Q: The target is a TonB C-terminal domain-containing protein from Erythrobacteraceae, possibly just one domain of it: MKTPLIALAGALLMTAVPAISQDIIVSAEEAAAVERISRELDRNLVAADWSRNRSAGEGIAMVRFQRGADGRPVNVKIYRRSGSGSVDRLARRAVNRLGLSVPLPAIGGDGQLFQANIIVASSDAEFANLSTTLGKLEKARLADPRERAVFAFSASPREAG

The starting design is a 63-residue minibinder: MKKLFLNFDIIRVNDKVFLEVEIFDEDDESPEDFYRIIEFPEDDPNLKEKIQSRKDYYKKLVQ

Predicted starting complex, target first:
């Protein structure tokens, strides 16, 4: 392979791995959906990052949900707790606010399970450490073939660079 | 039993008004059944009164 675009194509494949069915149209649509959902979740995390600044937690929360008939999340559950109740509540609140502005895209069909991987960090150094940890956690999760059907994406309440 | 807390927020998006309701305990844990986002008609002449009535319902529910 001569193309250095592997990193970009790899990112698109990573976002489409739960639904990597070799369907080109589905893959492009899924990439756009991931980008839109991730941006909405980033905004929700910033907007919902409220009041606990003195004792604000850090960590990785993983929240699972499905798309309801009205384009809003349903069955929102914390799949992995961050170790901080405040981070976990922020993550759940931000996920529950998805679809209020524009309905969630209908990808993966009925019952599609989504996972938001949410990093809350107080510094660039802590964000980098947690991002490395997230990579290890996702590698371990994806060792189970059933987990590859989960549509995972990432978000963080960082300012856009 | 653990003490319960109630949090309300008003979300205004695309000319819609929502009341967000969150119930959590002393450990910042929330049972899934206690999270709600409720839409209200933006141009309801009794909007504020209806939102307050819904808040009062949840305040009684957690007492």
């Amino acid at each position: 392979m001569k193309t250095p675009l592997i990193a970009l194509a790899g990112a698109l494949l990573m976002t489409a791995v739960p639904a990597i069915s070799q369907d080109i149209i589905v893959s492009a649509e899924e990439a756009a959906a991931v980008e839109r959902i991730s941006r909405e979740l980033d905004r929700n995390l910033v907007a919902a990052d409220w009041s606990r600044n003195r004792s604000a937690g850090e960590g990785i929360a993983m929240v699972r949900f499905q798309r309801g008939a009205d384009g809003r999340p349903v069955n929102v559950k914390i799949y992995r707790r961050s170790g901080s109740g405040s981070v976990d509540r922020l993550a759940r609140r931000a996920v529950n606010r998805l679809g209020l502005s524009v309905p969630l895209p209908a990808i993966g069909g009925d019952g599609q399970l989504f996972q938001a991987n949410i990093i809350v960090a107080s510094s660039d150094a802590e964000f980098a450490n947690l991002s490395t940890t997230l990579g290890k956690l996702e590698k371990a999760r994806l060792a189970d073939p059933r987990e590859r059907a989960v549509f995972a994406f990432s978000a963080s309440p960082r300012e856009a660079g | 039993m653990k003490k319960l807390f109630l949090n309300f927020d008003i979300i205004r998006v695309n000319d819609k008004v929502f009341l967000e309701v969150e119930i959590f305990d002393e450990d910042d844990e929330s049972p899934e059944d206690f999270y709600r986002i409720i839409e209200f008609p933006e141009d309801d002449p009794n909007l504020k009164e209806k939102i307050q009535s819904r808040k009062d319902y949840y305040k009684k529910l957690v007492q």

Where do they meet?

A: The site is rich in arginine. It includes the target's helical residues R89, R92, R93, N96 and R97, with L100 and S101 in a loop and R72 and K77 on strands. The binder covers it with three strands and their loops, offering acidic residues such as D9 and E22 alongside nonpolar I11, F18, F24 and I37. All structures and changes in binding here come from computation, not experiment.

Q: With the starting design as the template, meaning the best design so far, what does D28G do?

A: This candidate is predicted to bind more tightly. In a binder loop, D28 lies against target G85 and R89 and forms a salt bridge with R89. Glycine gives these up, its backbone hydrogen-bonds to target R92, and the binder shifts, pairing its D33 with target K77. Glycine's flexibility may let the loop settle more comfortably. D28G joins the template.

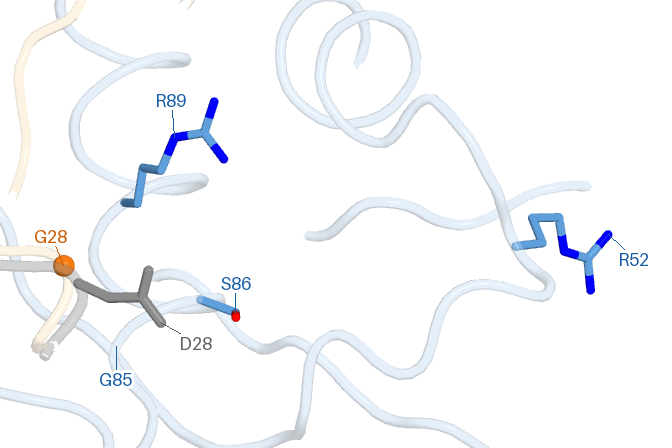
D28G near target R52, G85, S86 and R89, with the old side chain gray, the new residue orange and target residues blue. The close-ups each come from a single predicted structure, whose polar contacts are dashed; some don't hold up in repeat predictions, and the text doesn't count them.

Q: What about E20S+E29I?

A: The modelled interaction gets stronger. On the binder's second strand, S20 hydrogen-bonds to target R97, replacing glutamate's salt bridge there and its contact with R93. In the loop, I29 still rests against target R81 but loses the salt bridge. Binder D33 also trades its bridge to target K77 for close contact and a hydrogen bond to the I78 backbone. Fit may matter more than charge here, though neither substitution can be credited alone. Both enter the template.

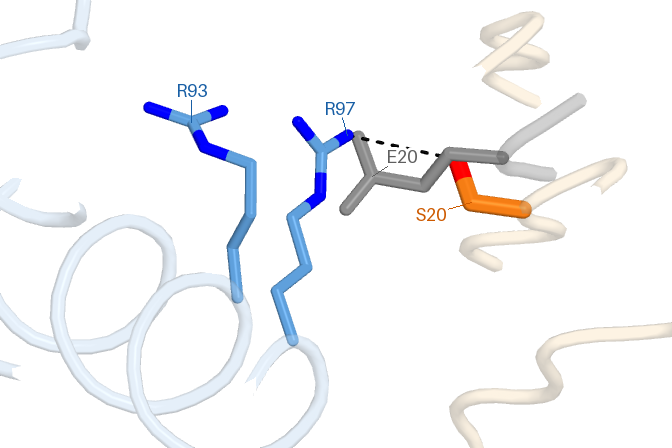
E20S beside target R93 and R97.

Q: How does F24I fare?

A: It is predicted to bind much more weakly, so the template stands. Either side chain on the second strand meets target R89, but with isoleucine, binder I29 leaves target R81, S30 loses its hydrogen bond to target R92, and Y35 loses contact with that arginine. The flat ring may help position these other binder residues.

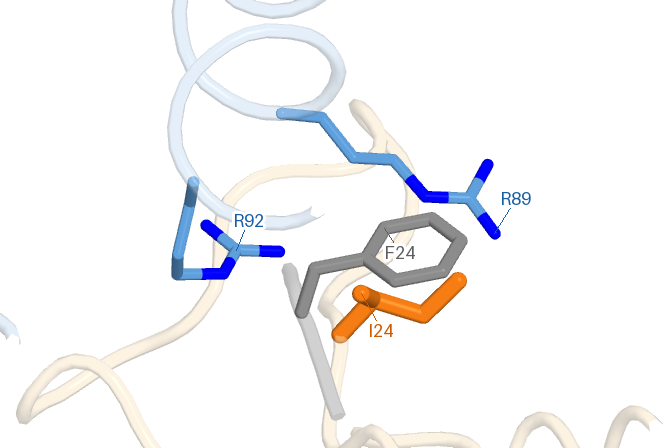
F24I with target R89 and R92.

Q: And N14D+Y35W?

A: The predicted effect is strongly negative, and neither is kept. Binder loop residue 14 still hydrogen-bonds to target S101, though no longer to its backbone. On the third strand, W35 retains contact with target R93 and N96 but loses tyrosine's contact with R92 and hydrogen bond to R97. A bulkier ring lacking the hydroxyl is a plausible cause, although N14D may contribute.

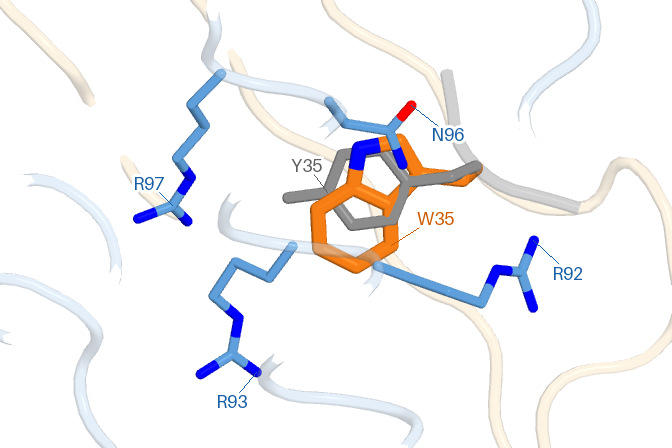
Y35W among target R92, R93, N96 and R97.

Q: What happens with D9H+F24D?

A: By the model, this candidate is far less likely to bind, and it is dropped. The salt bridge from D9, on the binder's first strand, to target R97 disappears, as does F24's contact with target R89. The binder docks differently, with H9 against target E35, A155, S156 and R158, and D24 without a lasting partner. Removing both contacts probably undermines the original arrangement.

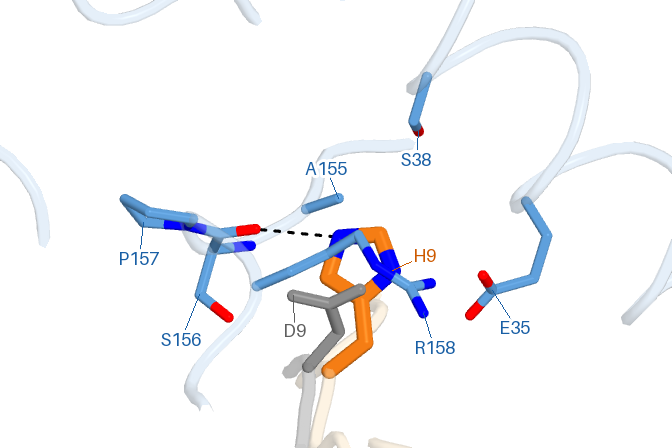
D9H near target E35, A155, S156 and R158, with the old binder laid onto the new pose.

Q: Does R54Q make a difference?

A: It is predicted to be harmless, but no improvement. This position in the binder's helix has no consistent contact with the target as either residue. Binder E39 gains a salt bridge to target R72 without evident benefit, and the template keeps R54.

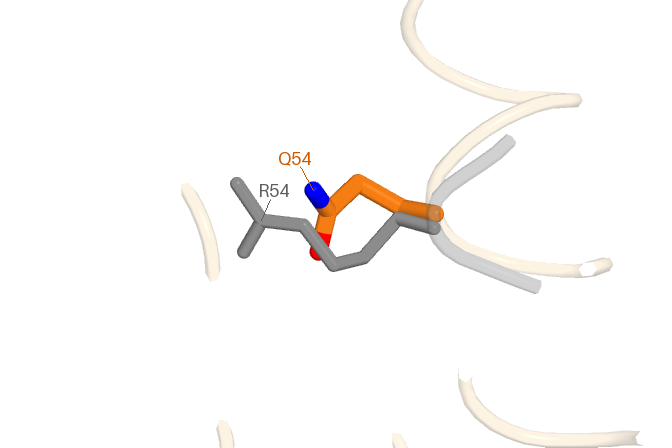
R54Q, with no target residue close enough to draw.

Q: What does S30I do?

A: The modelled interaction gets much weaker, so serine stays. In the binder's loop, S30 nestles against target R92 and hydrogen-bonds to it. Isoleucine bonds to R92 through its backbone and leans on target R89 instead. Binder E22 loses its salt bridge to R89, and D33 lets go of target K77 and I78. This spot seems to suit a small polar side chain.

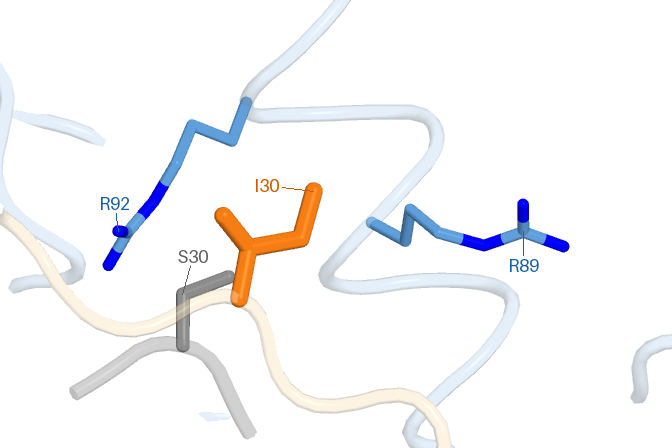
S30I beside target R89 and R92.

Q: How about N14G+I29D?

A: Predicted binding is about the same, and the template is unchanged. Binder G14 loses the hydrogen bond to the target's S101 backbone. D29 makes a salt bridge with target R81 but also sits near target D88, so attraction and repulsion may cancel.

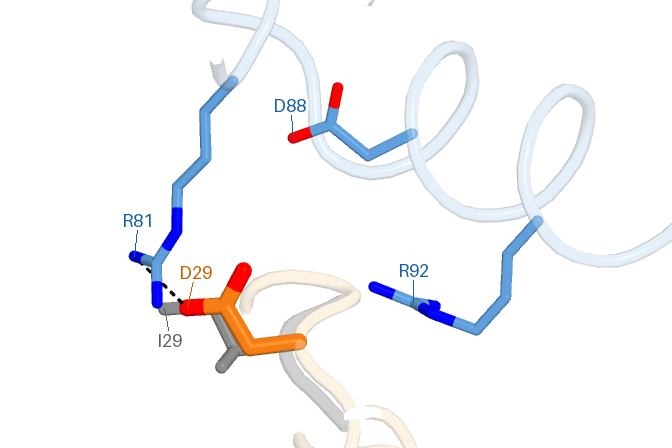
I29D with target R81, D88 and R92.

Q: And N7D+S30I?

A: This pair is predicted to be very harmful and is set aside. On the binder's first strand, position 7 goes from having no regular partner to salt bridges with target R89 and R93. However, I30 again moves against R89, and binder D33 again loses target K77 and I78. The added charge pairs apparently cannot make up for S30I.

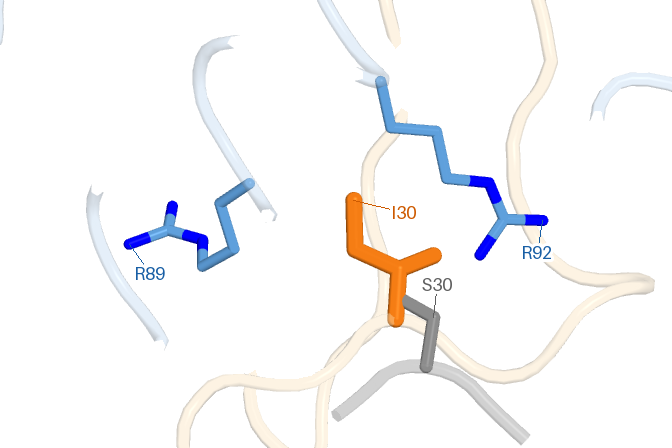
S30I in the N7D+S30I candidate, near target R89 and R92.

Q: What comes of S20E+S30I?

A: It is predicted to bind far more weakly, and neither substitution is adopted. Binder E20 forms salt bridges with target R93 and R97 in place of serine's hydrogen bond, but I30 only grazes target R92. The binder's loop also loses its hold on target R81, K77 and I78. Given its effect alone, S30I is the likelier cause.

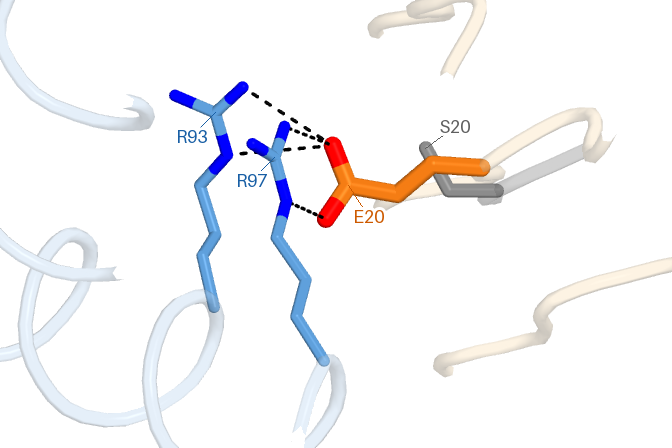
S20E beside target R93 and R97.

Q: What about K59L?

A: The predicted effect is neutral. Neither lysine nor leucine at this position in the binder's helix steadily engages the target, which probably explains the indifference. The template retains K59.

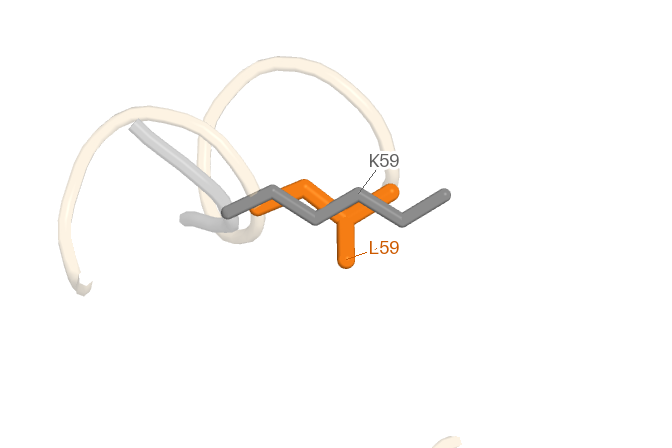
K59L, with no target residue near enough to show.

Q: How does N7D+S20E do?

A: The modelled interaction is about as strong as before, so the template stays. Binder D7 gains a salt bridge to target R89, and E20 bridges to target R93 and R97. Binder D33 exchanges its hydrogen bond to target I78 for other polar contacts, while S30 sits less snugly against target R92 but keeps its hydrogen bond. Extra salt bridges bring no net predicted gain, and the I78 bond looks replaceable.

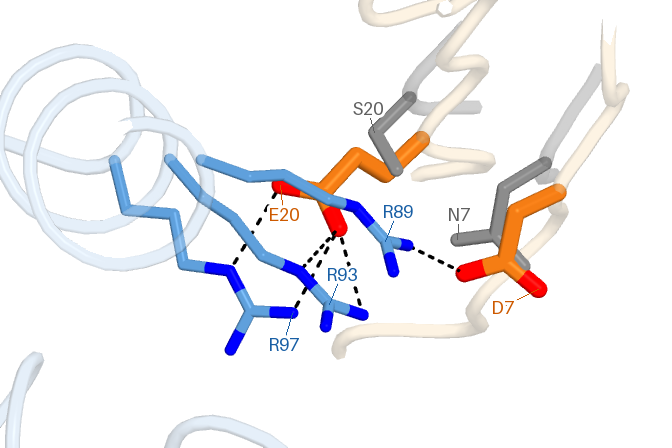
N7D+S20E with target R89, R93 and R97.

Q: And N14I?

A: By the model, this candidate is about equally likely to bind, and it is not carried forward. Binder I14 rests against target S101 instead of hydrogen-bonding to its backbone, suggesting that this bond is dispensable.

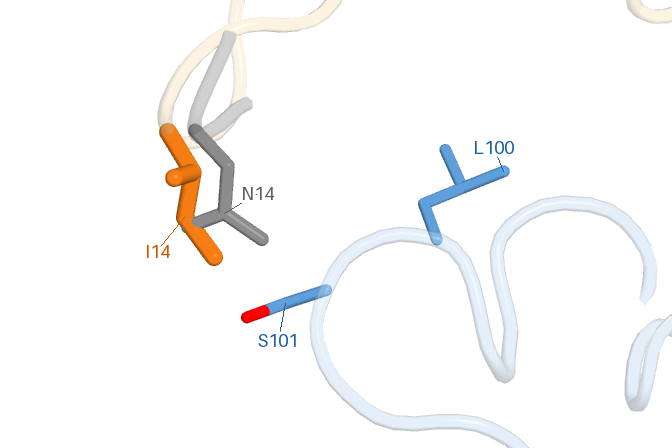
N14I near target L100 and S101.

Q: What does F34Q do?

A: Its predicted effect is sharply negative, so F34 remains. This binder loop residue only brushes target R92, and glutamine finds no lasting partner, so direct contacts hardly explain the result. Nearby, binder S30 loosens against R92, D33 loses target K77 and I78, and I29 picks up target I78 and D88. The ring may support the loop's shape.

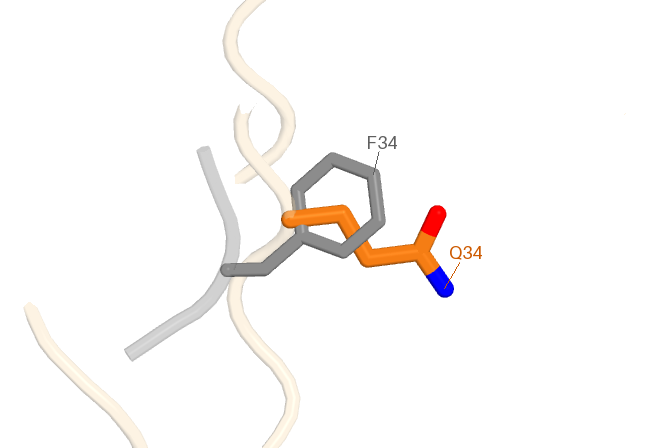
F34Q, with no target residue within drawing range.

Q: How about F24L?

A: Binding is predicted to be much weaker, and the template keeps F24. Leucine still meets target R89, but binder I29 loses target R81, and S30 and Y35 no longer press against target R92. As with isoleucine, being nonpolar seems insufficient without the ring's shape.

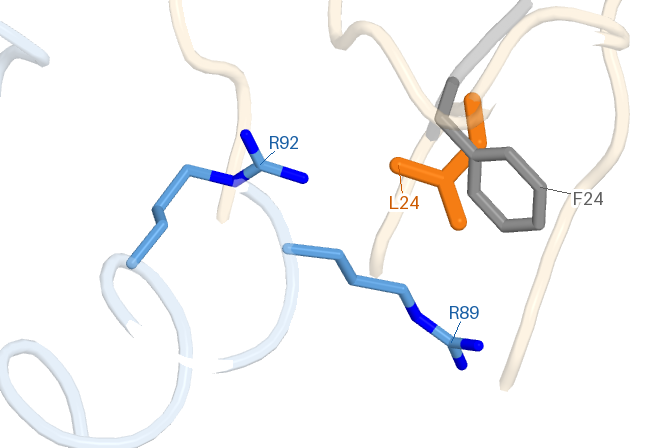
F24L with target R89 and R92.

Q: What happens with D9W+S30R?

A: The model makes this candidate far less likely to bind, and it is discarded. Binder D9's salt bridge to target R97 and S30's hydrogen bond to target R92 both vanish. The binder sits differently, with W9 against target E35, S38, R39 and A155 through P157, and R30 unengaged. A large ring and a positive charge probably suit the arginine-rich site poorly, but their effects cannot be separated.

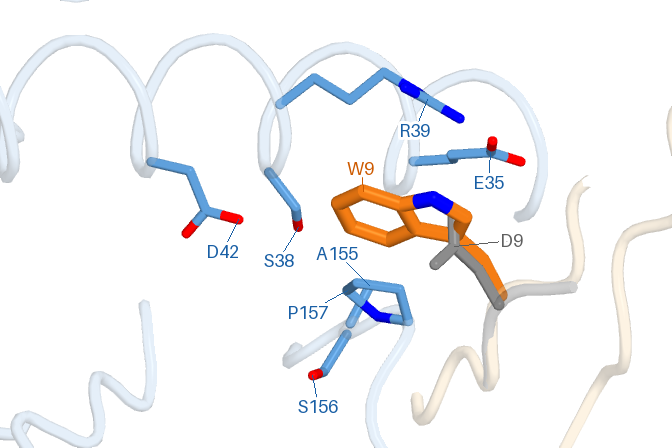
D9W near target E35, S38, R39 and A155 through P157, with the old binder laid onto the new pose.

Q: And V13M+N14S?

A: The pair is predicted to be harmful and is left out. On the binder's first strand, methionine reaches target L100 as well as valine's partner S101, while S14 loses the bond to the S101 backbone. Since position 14 tolerates isoleucine and apparently glycine, losing the strand-favoring valine may be the cost, though neither substitution appears alone.

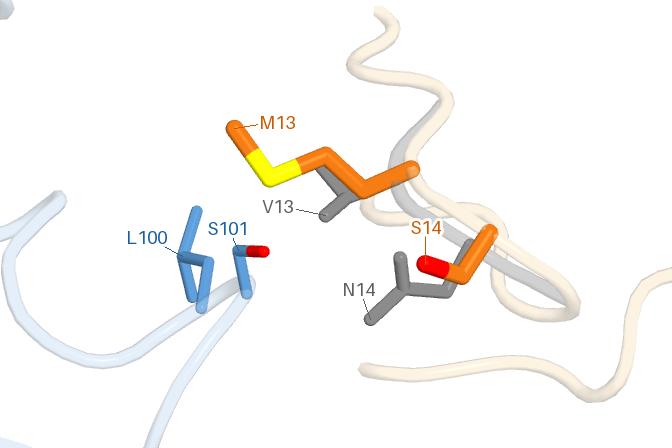
V13M+N14S beside target L100 and S101.

Q: Which design comes out best overall?

A: The template carrying E20S+D28G+E29I, which is predicted to bind far more tightly than the starting design and has a confidently modelled interface: MKKLFLNFDIIRVNDKVFLSVEIFDEDGISPEDFYRIIEFPEDDPNLKEKIQSRKDYYKKLVQ

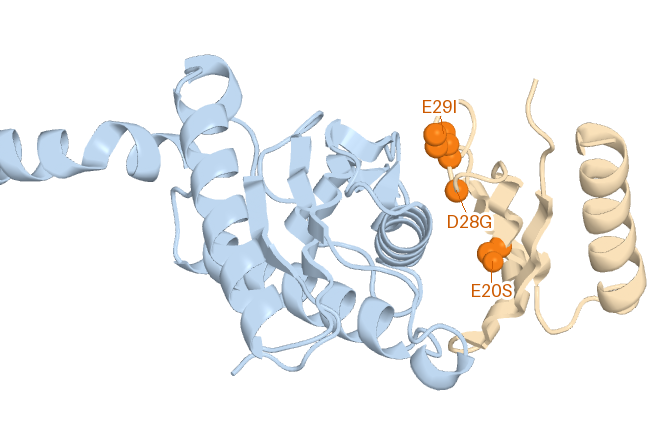
The final complex, with the target pale blue, the binder pale orange and side chains that differ from the start as orange spheres.

Q: What does this target want from a binder?

A: The predictions favor a close fit around its arginines. On the binder's strands, that means aromatic F24 against target R89, probably tyrosine at 35 across target R92, R93, N96 and R97, and acidic D9 and E22 facing target R97 and R89. Nonpolar binder residues I11, F18 and I37 cover target L100, although they, like E22, are never varied.

In the binder's loop, the predictions favor glycine at 28, a small polar serine at 30 for target R92, and phenylalanine at 34 despite its scant contact. Binder S20 and I29 are favored as a pair, valine is the safer choice at 13, and positions 14, 54 and 59 allow some variety. The predictions argue against aliphatic replacements at 24, bulky residues at 30, and counting on extra salt bridges to make up for a poorer fit.